Nanobody design against a fungal acylphosphatase

A binder at this site on a Sordariomyceta acylphosphatase has to accommodate mixed chemistry: acidic and basic side chains lie close to a hydrophobic strand residue and exposed backbone. All structures and binding effects here are computed predictions, with no experimental measurements behind them.

Target sequence: MAKRVYFLAHGGQVQGVGFRYFTQKRASEYGLTGWCRNTDNNKVEGEAQGDEDALKKLLKDIDEGPRSARVVKLDQEERDLVQDENDFAVRR

Starting nanobody: QLQLVESGGGLVQAGGSMRLSCAASGSISDYVMGWHRQAPGKQRELVAAITRGGTYYDDSVKGRFTISRDNTKNTVYLQMNSLKVEDTAVYYCARQSNGLSTNRYWGQGTQVTVSS

This is the structural model for those sequences.
């Protein structure tokens, strides 16, 4: 059953460390669609959609972050499904 | 193996100030250092965190509390101003690597009691 989750990773250090591309790579590997971007206030946010077990894997990876990141908090919120989304995009 | 020792807690009147210290037995510079608190009957909650990349504060303490550190002394501080009775809790120091939850080390905690 497909689900959609909004996530917000709070830095310490989450920008300028390859976080968005780390997230995109992991999401694509797990067959998830969605997007992520840097916020104005030292965070990375996005949405991911797909299989619930794949979403759990992605959120665990975001919790950890790439090696250079320092994640201090991860907020999550369920969202309504989106139709016709075919990739996981890094946004500006 | 890593040891975190909190100090500086005690009894303080509402409106007052208090400074907590957390001495680490190892390096803190490349880690997330945080202060969490646990009031009676409540879950432990993140209050503030500090890394090379910046600081984080819970909304309930923003503007009143300041986290800082001295990497040469492996010590983290929490300056608490304008204290409220609601700030009464055991305060715990934590160290974690790049991730949030699975490799966190905790101190034993220090009691902060704010009286009206």
């Amino acid at each position: 059953m497909a689900k959609r989750v909004y996530f917000l990773a709070h830095g310490g250090q989450v920008q300028g460390v390859g976080f968005r591309y780390f997230t995109q790579k992991r999401a694509s590997e797990y067959g998830l669609t969605g997007w992520c971007r840097n916020t104005d206030n030292n965070k990375v946010e996005g949405e991911a959609q797909g299989d619930e077990d794949a979403l759990k894997k992605l959120l665990k990876d975001i919790d950890e972050g790439p090696r250079s990141a320092r994640v201090v908090k991860l907020d999550q919120e369920e969202r309504d499904l989106v139709q016709d989304e075919n990739d996981f995009a890094v946004r500006r | 193996q890593l040891q975190l020792v909190e100090s500086g807690g005690g009894l303080v009147q509402a409106g007052g100030s208090m400074r907590l210290s957390c001495a680490a037995s190892g390096s803190i510079s490349d880690y997330v250092m945080g202060w969490h608190r646990q009031a009676p009957g409540k879950q432990r909650e993140l209050v503030a965190a500090i890394t090379r990349g910046g600081t984080y504060y819970d909304d309930s303490v923003k503007g009143r509390f300041t986290i800082s550190r001295d990497n040469t002394k492996n010590t983290v501080y929490l300056q608490m101003n304008s204290l409220k009775v609601e700030d009464t809790a055991v305060y715990y120091c934590a160290r974690q690597s790049n991730g949030l939850s699975t490799n966190r080390y905790w101190g034993q905690g220090t009691q902060v009691t704010v009286s009206s």

Numbering runs sequentially along each chain, without an antibody scheme. At the start, binder Val32, Ala49 and Tyr56 gather around target Val72, while binder Asp30 and Thr51 meet target Arg70. CDR3 reaches target Asp63, Glu64 and Val71. Each design is made from and compared with the template, the best sequence so far.

Design 1. G99R replaces a CDR3 glycine that grazes target Asp63 and Glu64. Relative to the template, it is predicted to bind worse. No reliable pose emerges, so the cause is uncertain, but the loop may need glycine's small size or flexibility.

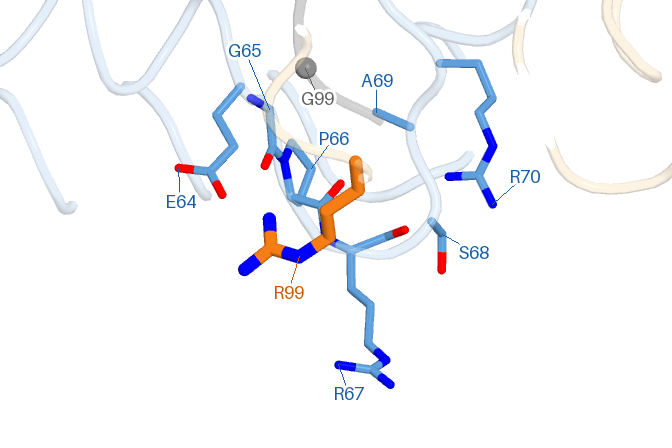
G99R overlaid on the template's pose near target Glu64 to Arg70, with the old side chain gray, the new one orange and target residues blue. In every panel, a dashed line is a polar contact in that particular model; some don't hold up in repeat predictions, and the text doesn't count them.

Design 2. G53S changes a CDR2 glycine in faint contact with target Gly12, Gln13 and Asn42. In this binder, it is a predicted setback. The complex cannot be modelled confidently, though even a small side chain may crowd or strain this turn.

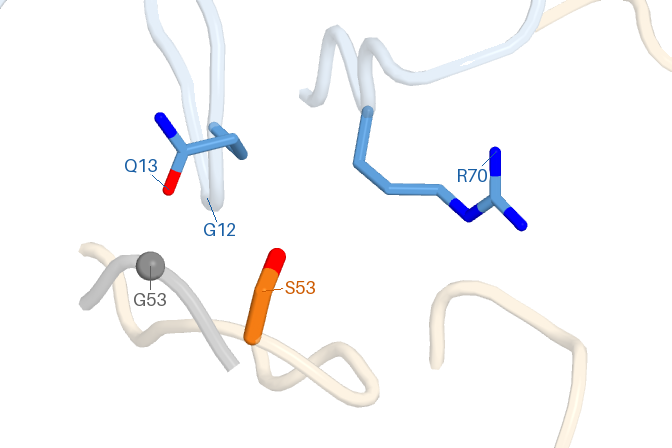
G53S beside target Gly12, Gln13 and Arg70.

Design 3. V32E changes the CDR1 valine resting on target Arg70 and Val72, and G53N changes the glycine near target Gly12. Grafting both onto the template is expected to loosen its grip. The new contacts are uncertain. Burying a carboxylate against valine could be costly, but either change may be responsible.

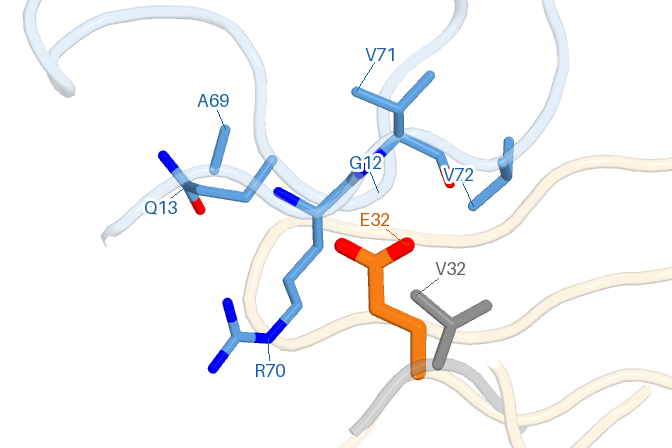
V32E overlaid on the template's pose near target Arg70, Val71 and Val72.

Design 4. Q96K and L100S both alter CDR3. Gln96 hydrogen-bonds to the backbone of target Val71, while Leu100 lies against target Asp63 and Val71 through Leu74. Predicted binding improves, and this becomes the template. Lys96 keeps the Val71 bond and adds a backbone hydrogen bond and a salt bridge to target Asp63, while Ser100 only brushes target Glu64. The polar gains plausibly outweigh the lost packing, although neither change is tested alone.

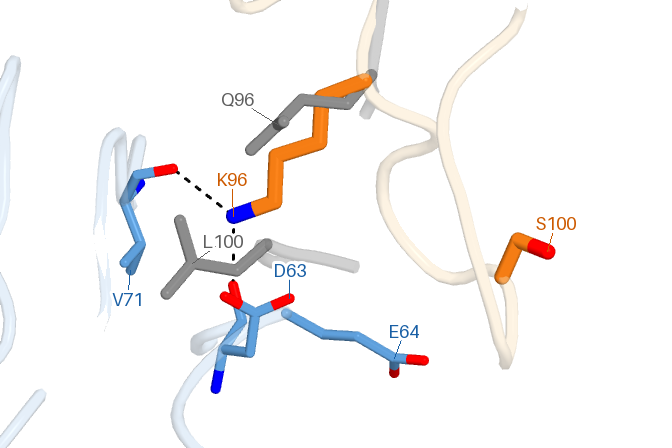
Q96K and L100S near target Asp63, Glu64 and Val71, with the old binder overlaid on the new pose.

Design 5. V32A shortens the valine on target Arg70 and Val72, and G99N replaces the glycine skimming target Glu64. The computed effect is a decrease in binding. Ala32 scarcely reaches Val72, and Asn99 finds no lasting partner. Lost hydrophobic packing and reduced loop freedom could both contribute.

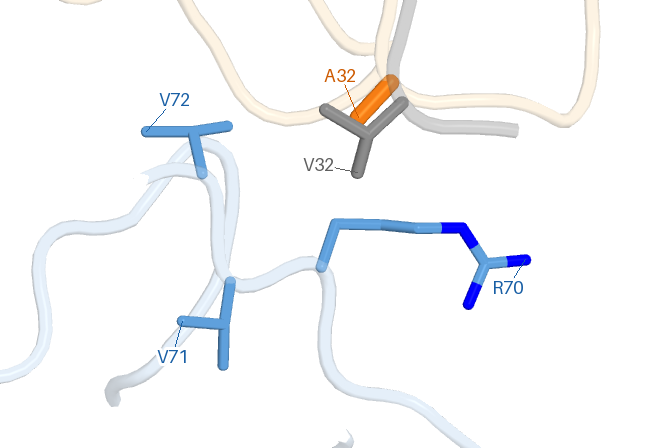
V32A beside target Arg70, Val71 and Val72.

Design 6. N98R replaces a CDR3 asparagine that initially touched target Glu64 and Arg70 but now has no stable contact. Relative to the template, it is predicted to bind better, and it is carried forward. Arg98 sits near the like charge of target Arg70, which does not explain the gain. Longer-range attraction to target Asp63 and Glu64 is one possibility.

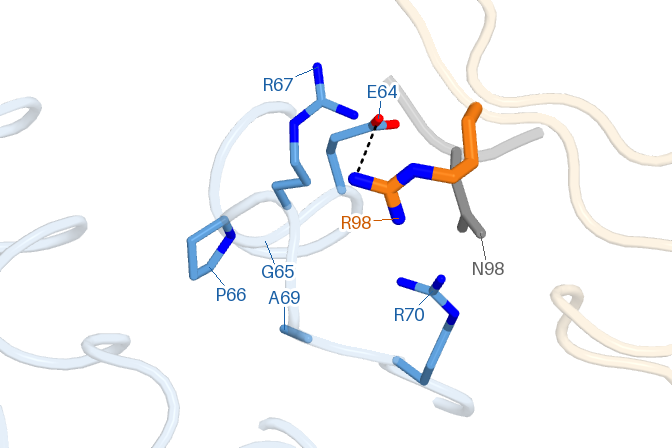
N98R beside target Glu64, Arg67 and Arg70.

Design 7. K96Y replaces the lysine bonded to target Asp63 and Val71, and R98K changes the arginine near target Arg70. Introduced together, they are a predicted setback. The pose shifts, with Tyr96 against target Val72 and Lys98 still near Arg70. Binder Ser101 gains hydrogen bonds to Asp63 and packing on Val71, but binder Leu46 leaves target Lys73 and binder Gly99 loses its backbone bond to target Glu64. The gains seem not to repay these losses and the missing salt bridge.

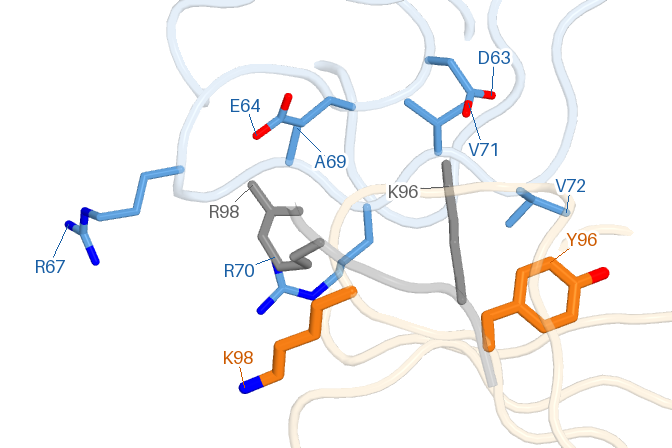
K96Y and R98K near target Asp63, Arg70 and Val72.

Design 8. G53N alters the glycine bordering target Gly12 and Gln13, while K96L replaces the lysine on target Asp63 and Val71. Adding them to the template greatly loosens its modelled grip. No dependable pose results. Leucine cannot make lysine's polar bonds, and Asn53 may add a cost of its own.

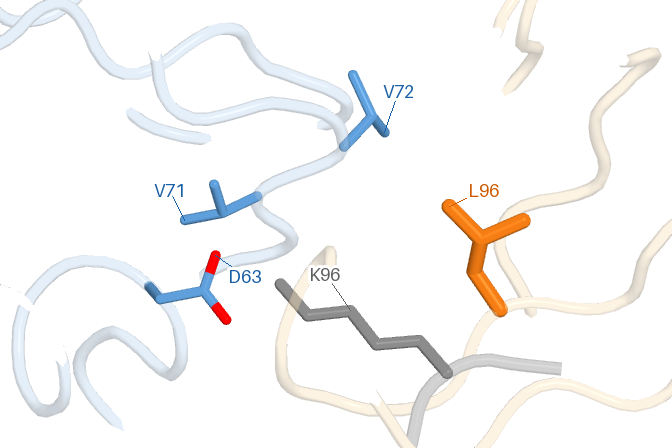
K96L beside target Asp63, Val71 and Val72.

Design 9. R98E reverses the charge near target Arg70, and R104Y replaces a CDR3 arginine grazing target Val72. Predicted binding worsens sharply. Glu98 forms no stable contact, even with Arg70, and Tyr104 remains marginal. Removing two positive charges and adding a negative one may suit the target's nearby acids poorly.

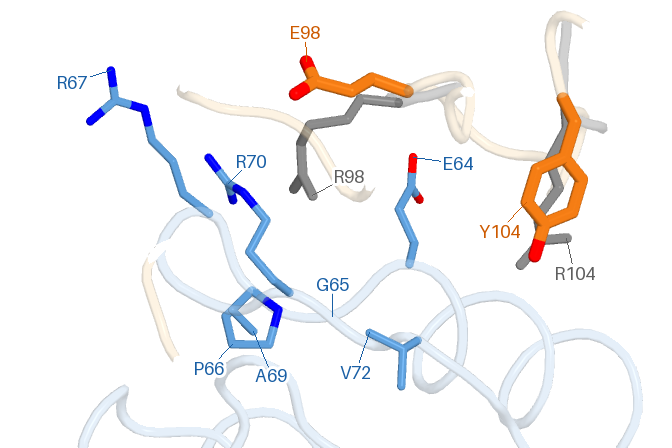
R98E and R104Y near target Glu64, Arg70 and Val72.

Design 10. K96Y and R98F put aromatic rings in place of the lysine on target Asp63 and Val71 and the arginine near target Arg70. The computed result is a large decrease in binding. The binder cannot be placed reliably, perhaps because neither ring offers a charge to complement the acidic helix.

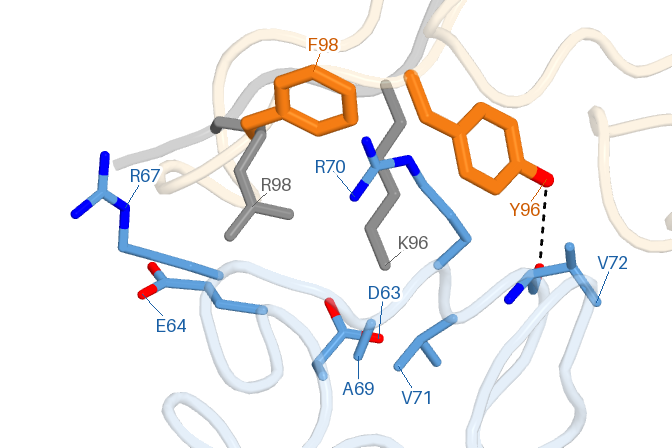
K96Y and R98F near target Asp63, Glu64 and Arg70.

Design 11. D30N neutralizes the CDR1 residue whose backbone bonds to target Arg70, and K96L replaces the partner of target Asp63 and Val71. Relative to the template, this design is expected to bind far worse. With no trustworthy pose, the lost lysine bonds are the likeliest cause, and the share of D30N is unknown.

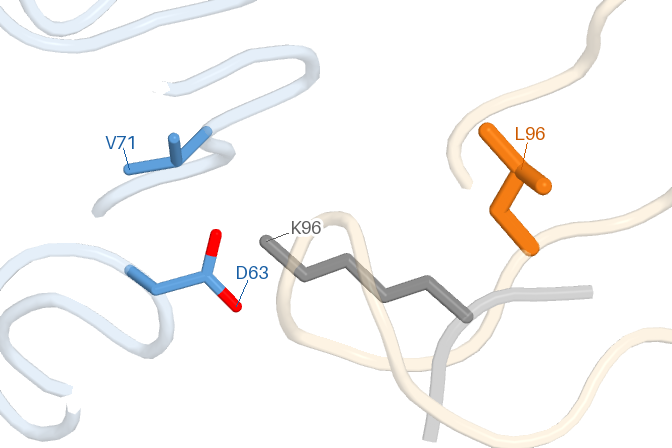
K96L beside target Asp63 and Val71.

Design 12. S97A changes a CDR3 serine lightly touching target Glu64, and R98S shortens the arginine near target Arg70. In this binder, they are an expected setback. Neither new residue holds a target contact, and binder Gly99 loses its backbone bond to Glu64, suggesting that these positions help set the loop's shape.

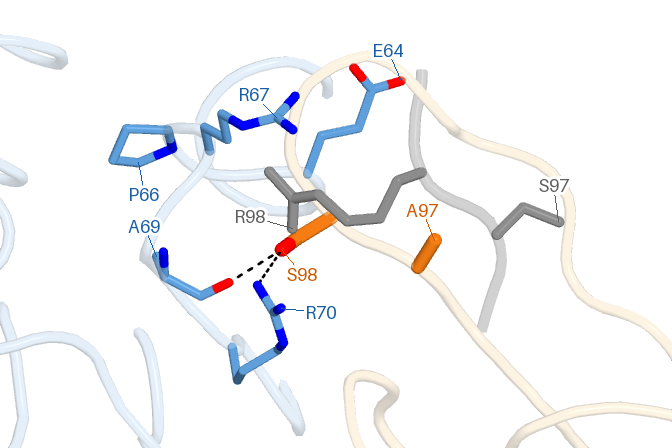
S97A and R98S near target Glu64, Arg67 and Arg70, with the old binder overlaid on the new pose.

Design 13. R98Y alone replaces the arginine near target Arg70. Grafting it onto the template loosens the predicted grip. Tyr98 only skims target Glu64, Ala69 and Arg70. This isolated change suggests that arginine is worth more here than any relief from charge repulsion.

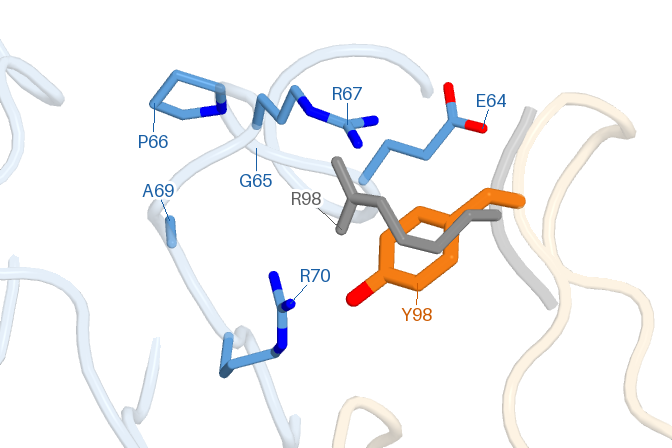
R98Y beside target Glu64, Ala69 and Arg70.

Design 14. K96L replaces the lysine on target Asp63 and Val71, and G99R replaces the glycine whose backbone bonds to target Glu64. Modelled binding worsens greatly. The pose is unresolved, but a positive charge further along the loop apparently cannot stand in for Lys96.

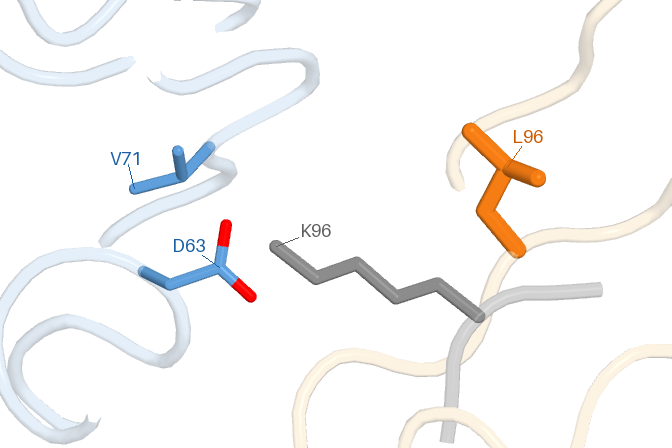
K96L with target Asp63 and Val71.

Design 15. V32G removes the side chain lying on target Arg70 and Val72, and S100W enlarges a serine that now just reaches target Lys60. The prediction is a steep decrease in binding. No clear pose is found. A cavity at position 32 and crowding at position 100 are both plausible.

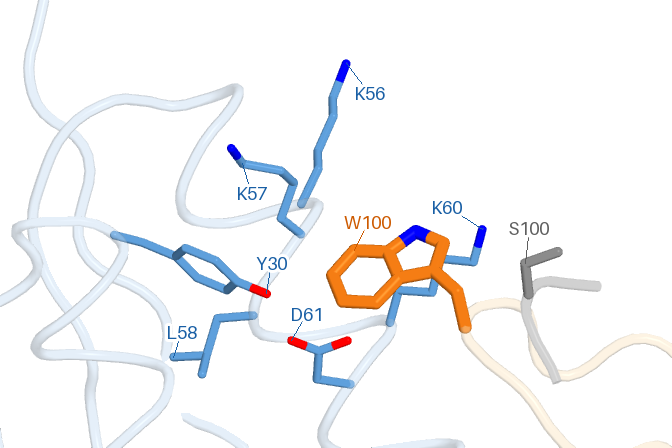
S100W overlaid on the template's pose near target Lys57, Lys60 and Asp61.

Design 16. T51I changes the CDR2 threonine against target Gly12 and Arg70, and S100Y changes the serine near target Lys60. Relative to the template, this design is predicted to bind much worse. Its contacts cannot be assigned, though added bulk at either position, or loss of the threonine hydroxyl, could be responsible.

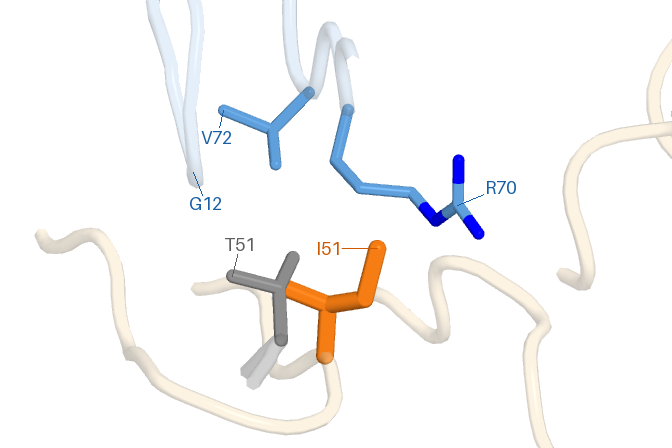
T51I beside target Gly12, Arg70 and Val72.

Design 17. R52P replaces a CDR2 arginine that now lacks a stable target contact, and S97Q replaces the serine grazing target Glu64. Together they are a predicted improvement, and both are kept. Pro52 brushes target Arg70, and Gln97 has no lasting partner. Binder Arg98, however, now rests on Glu64 and hydrogen-bonds to the backbones of target Glu64 and Gly65. The benefit may be indirect, through loop shape or less positive charge near Arg70, and cannot be assigned to either change.

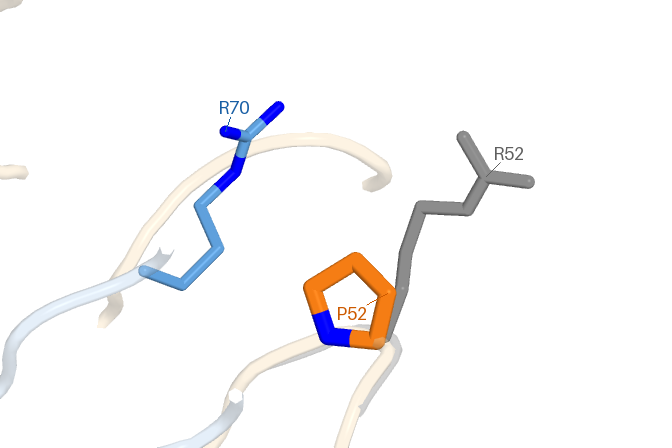
R52P beside target Arg70.

Design 17 is the best overall and is predicted to bind far better than the start, with moderate confidence in its modelled interface. It carries R52P, Q96K, S97Q, N98R and L100S.

Final sequence: QLQLVESGGGLVQAGGSMRLSCAASGSISDYVMGWHRQAPGKQRELVAAITPGGTYYDDSVKGRFTISRDNTKNTVYLQMNSLKVEDTAVYYCARKQRGSSTNRYWGQGTQVTVSS

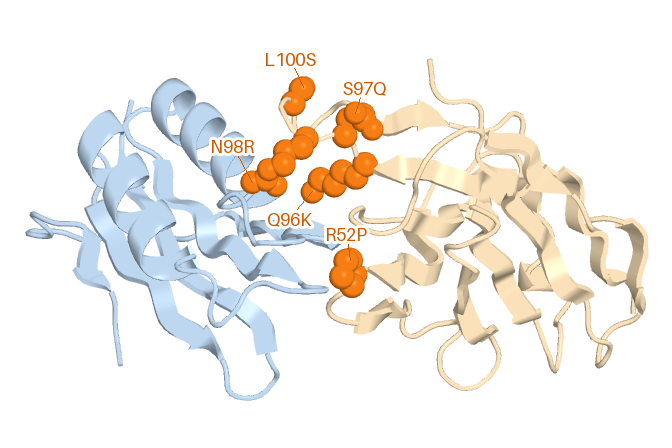
The final complex, with the target pale blue, the binder pale orange and side chains that differ from the start as orange spheres.

The predictions favor two positive CDR3 side chains facing the target's acidic helix. In the final model, binder Lys96 forms a salt bridge with target Asp63 and binder Arg98 with target Glu64, and both also hydrogen-bond to target backbone. Binder Val32, Ala49 and Tyr56 supply hydrophobic packing around target Val72. Binder Leu46 and Tyr56 meet target Lys73, while binder Thr51 and the Asp30 backbone hold target Arg70.

The predictions also favor keeping glycine at binder positions 53 and 99. They disfavor uncharged replacements at 96 or 98, an acid at 98, a smaller or charged residue at 32, and large aromatics at 100. Most of these cautions come from paired changes, so they are firmest for the combinations tried.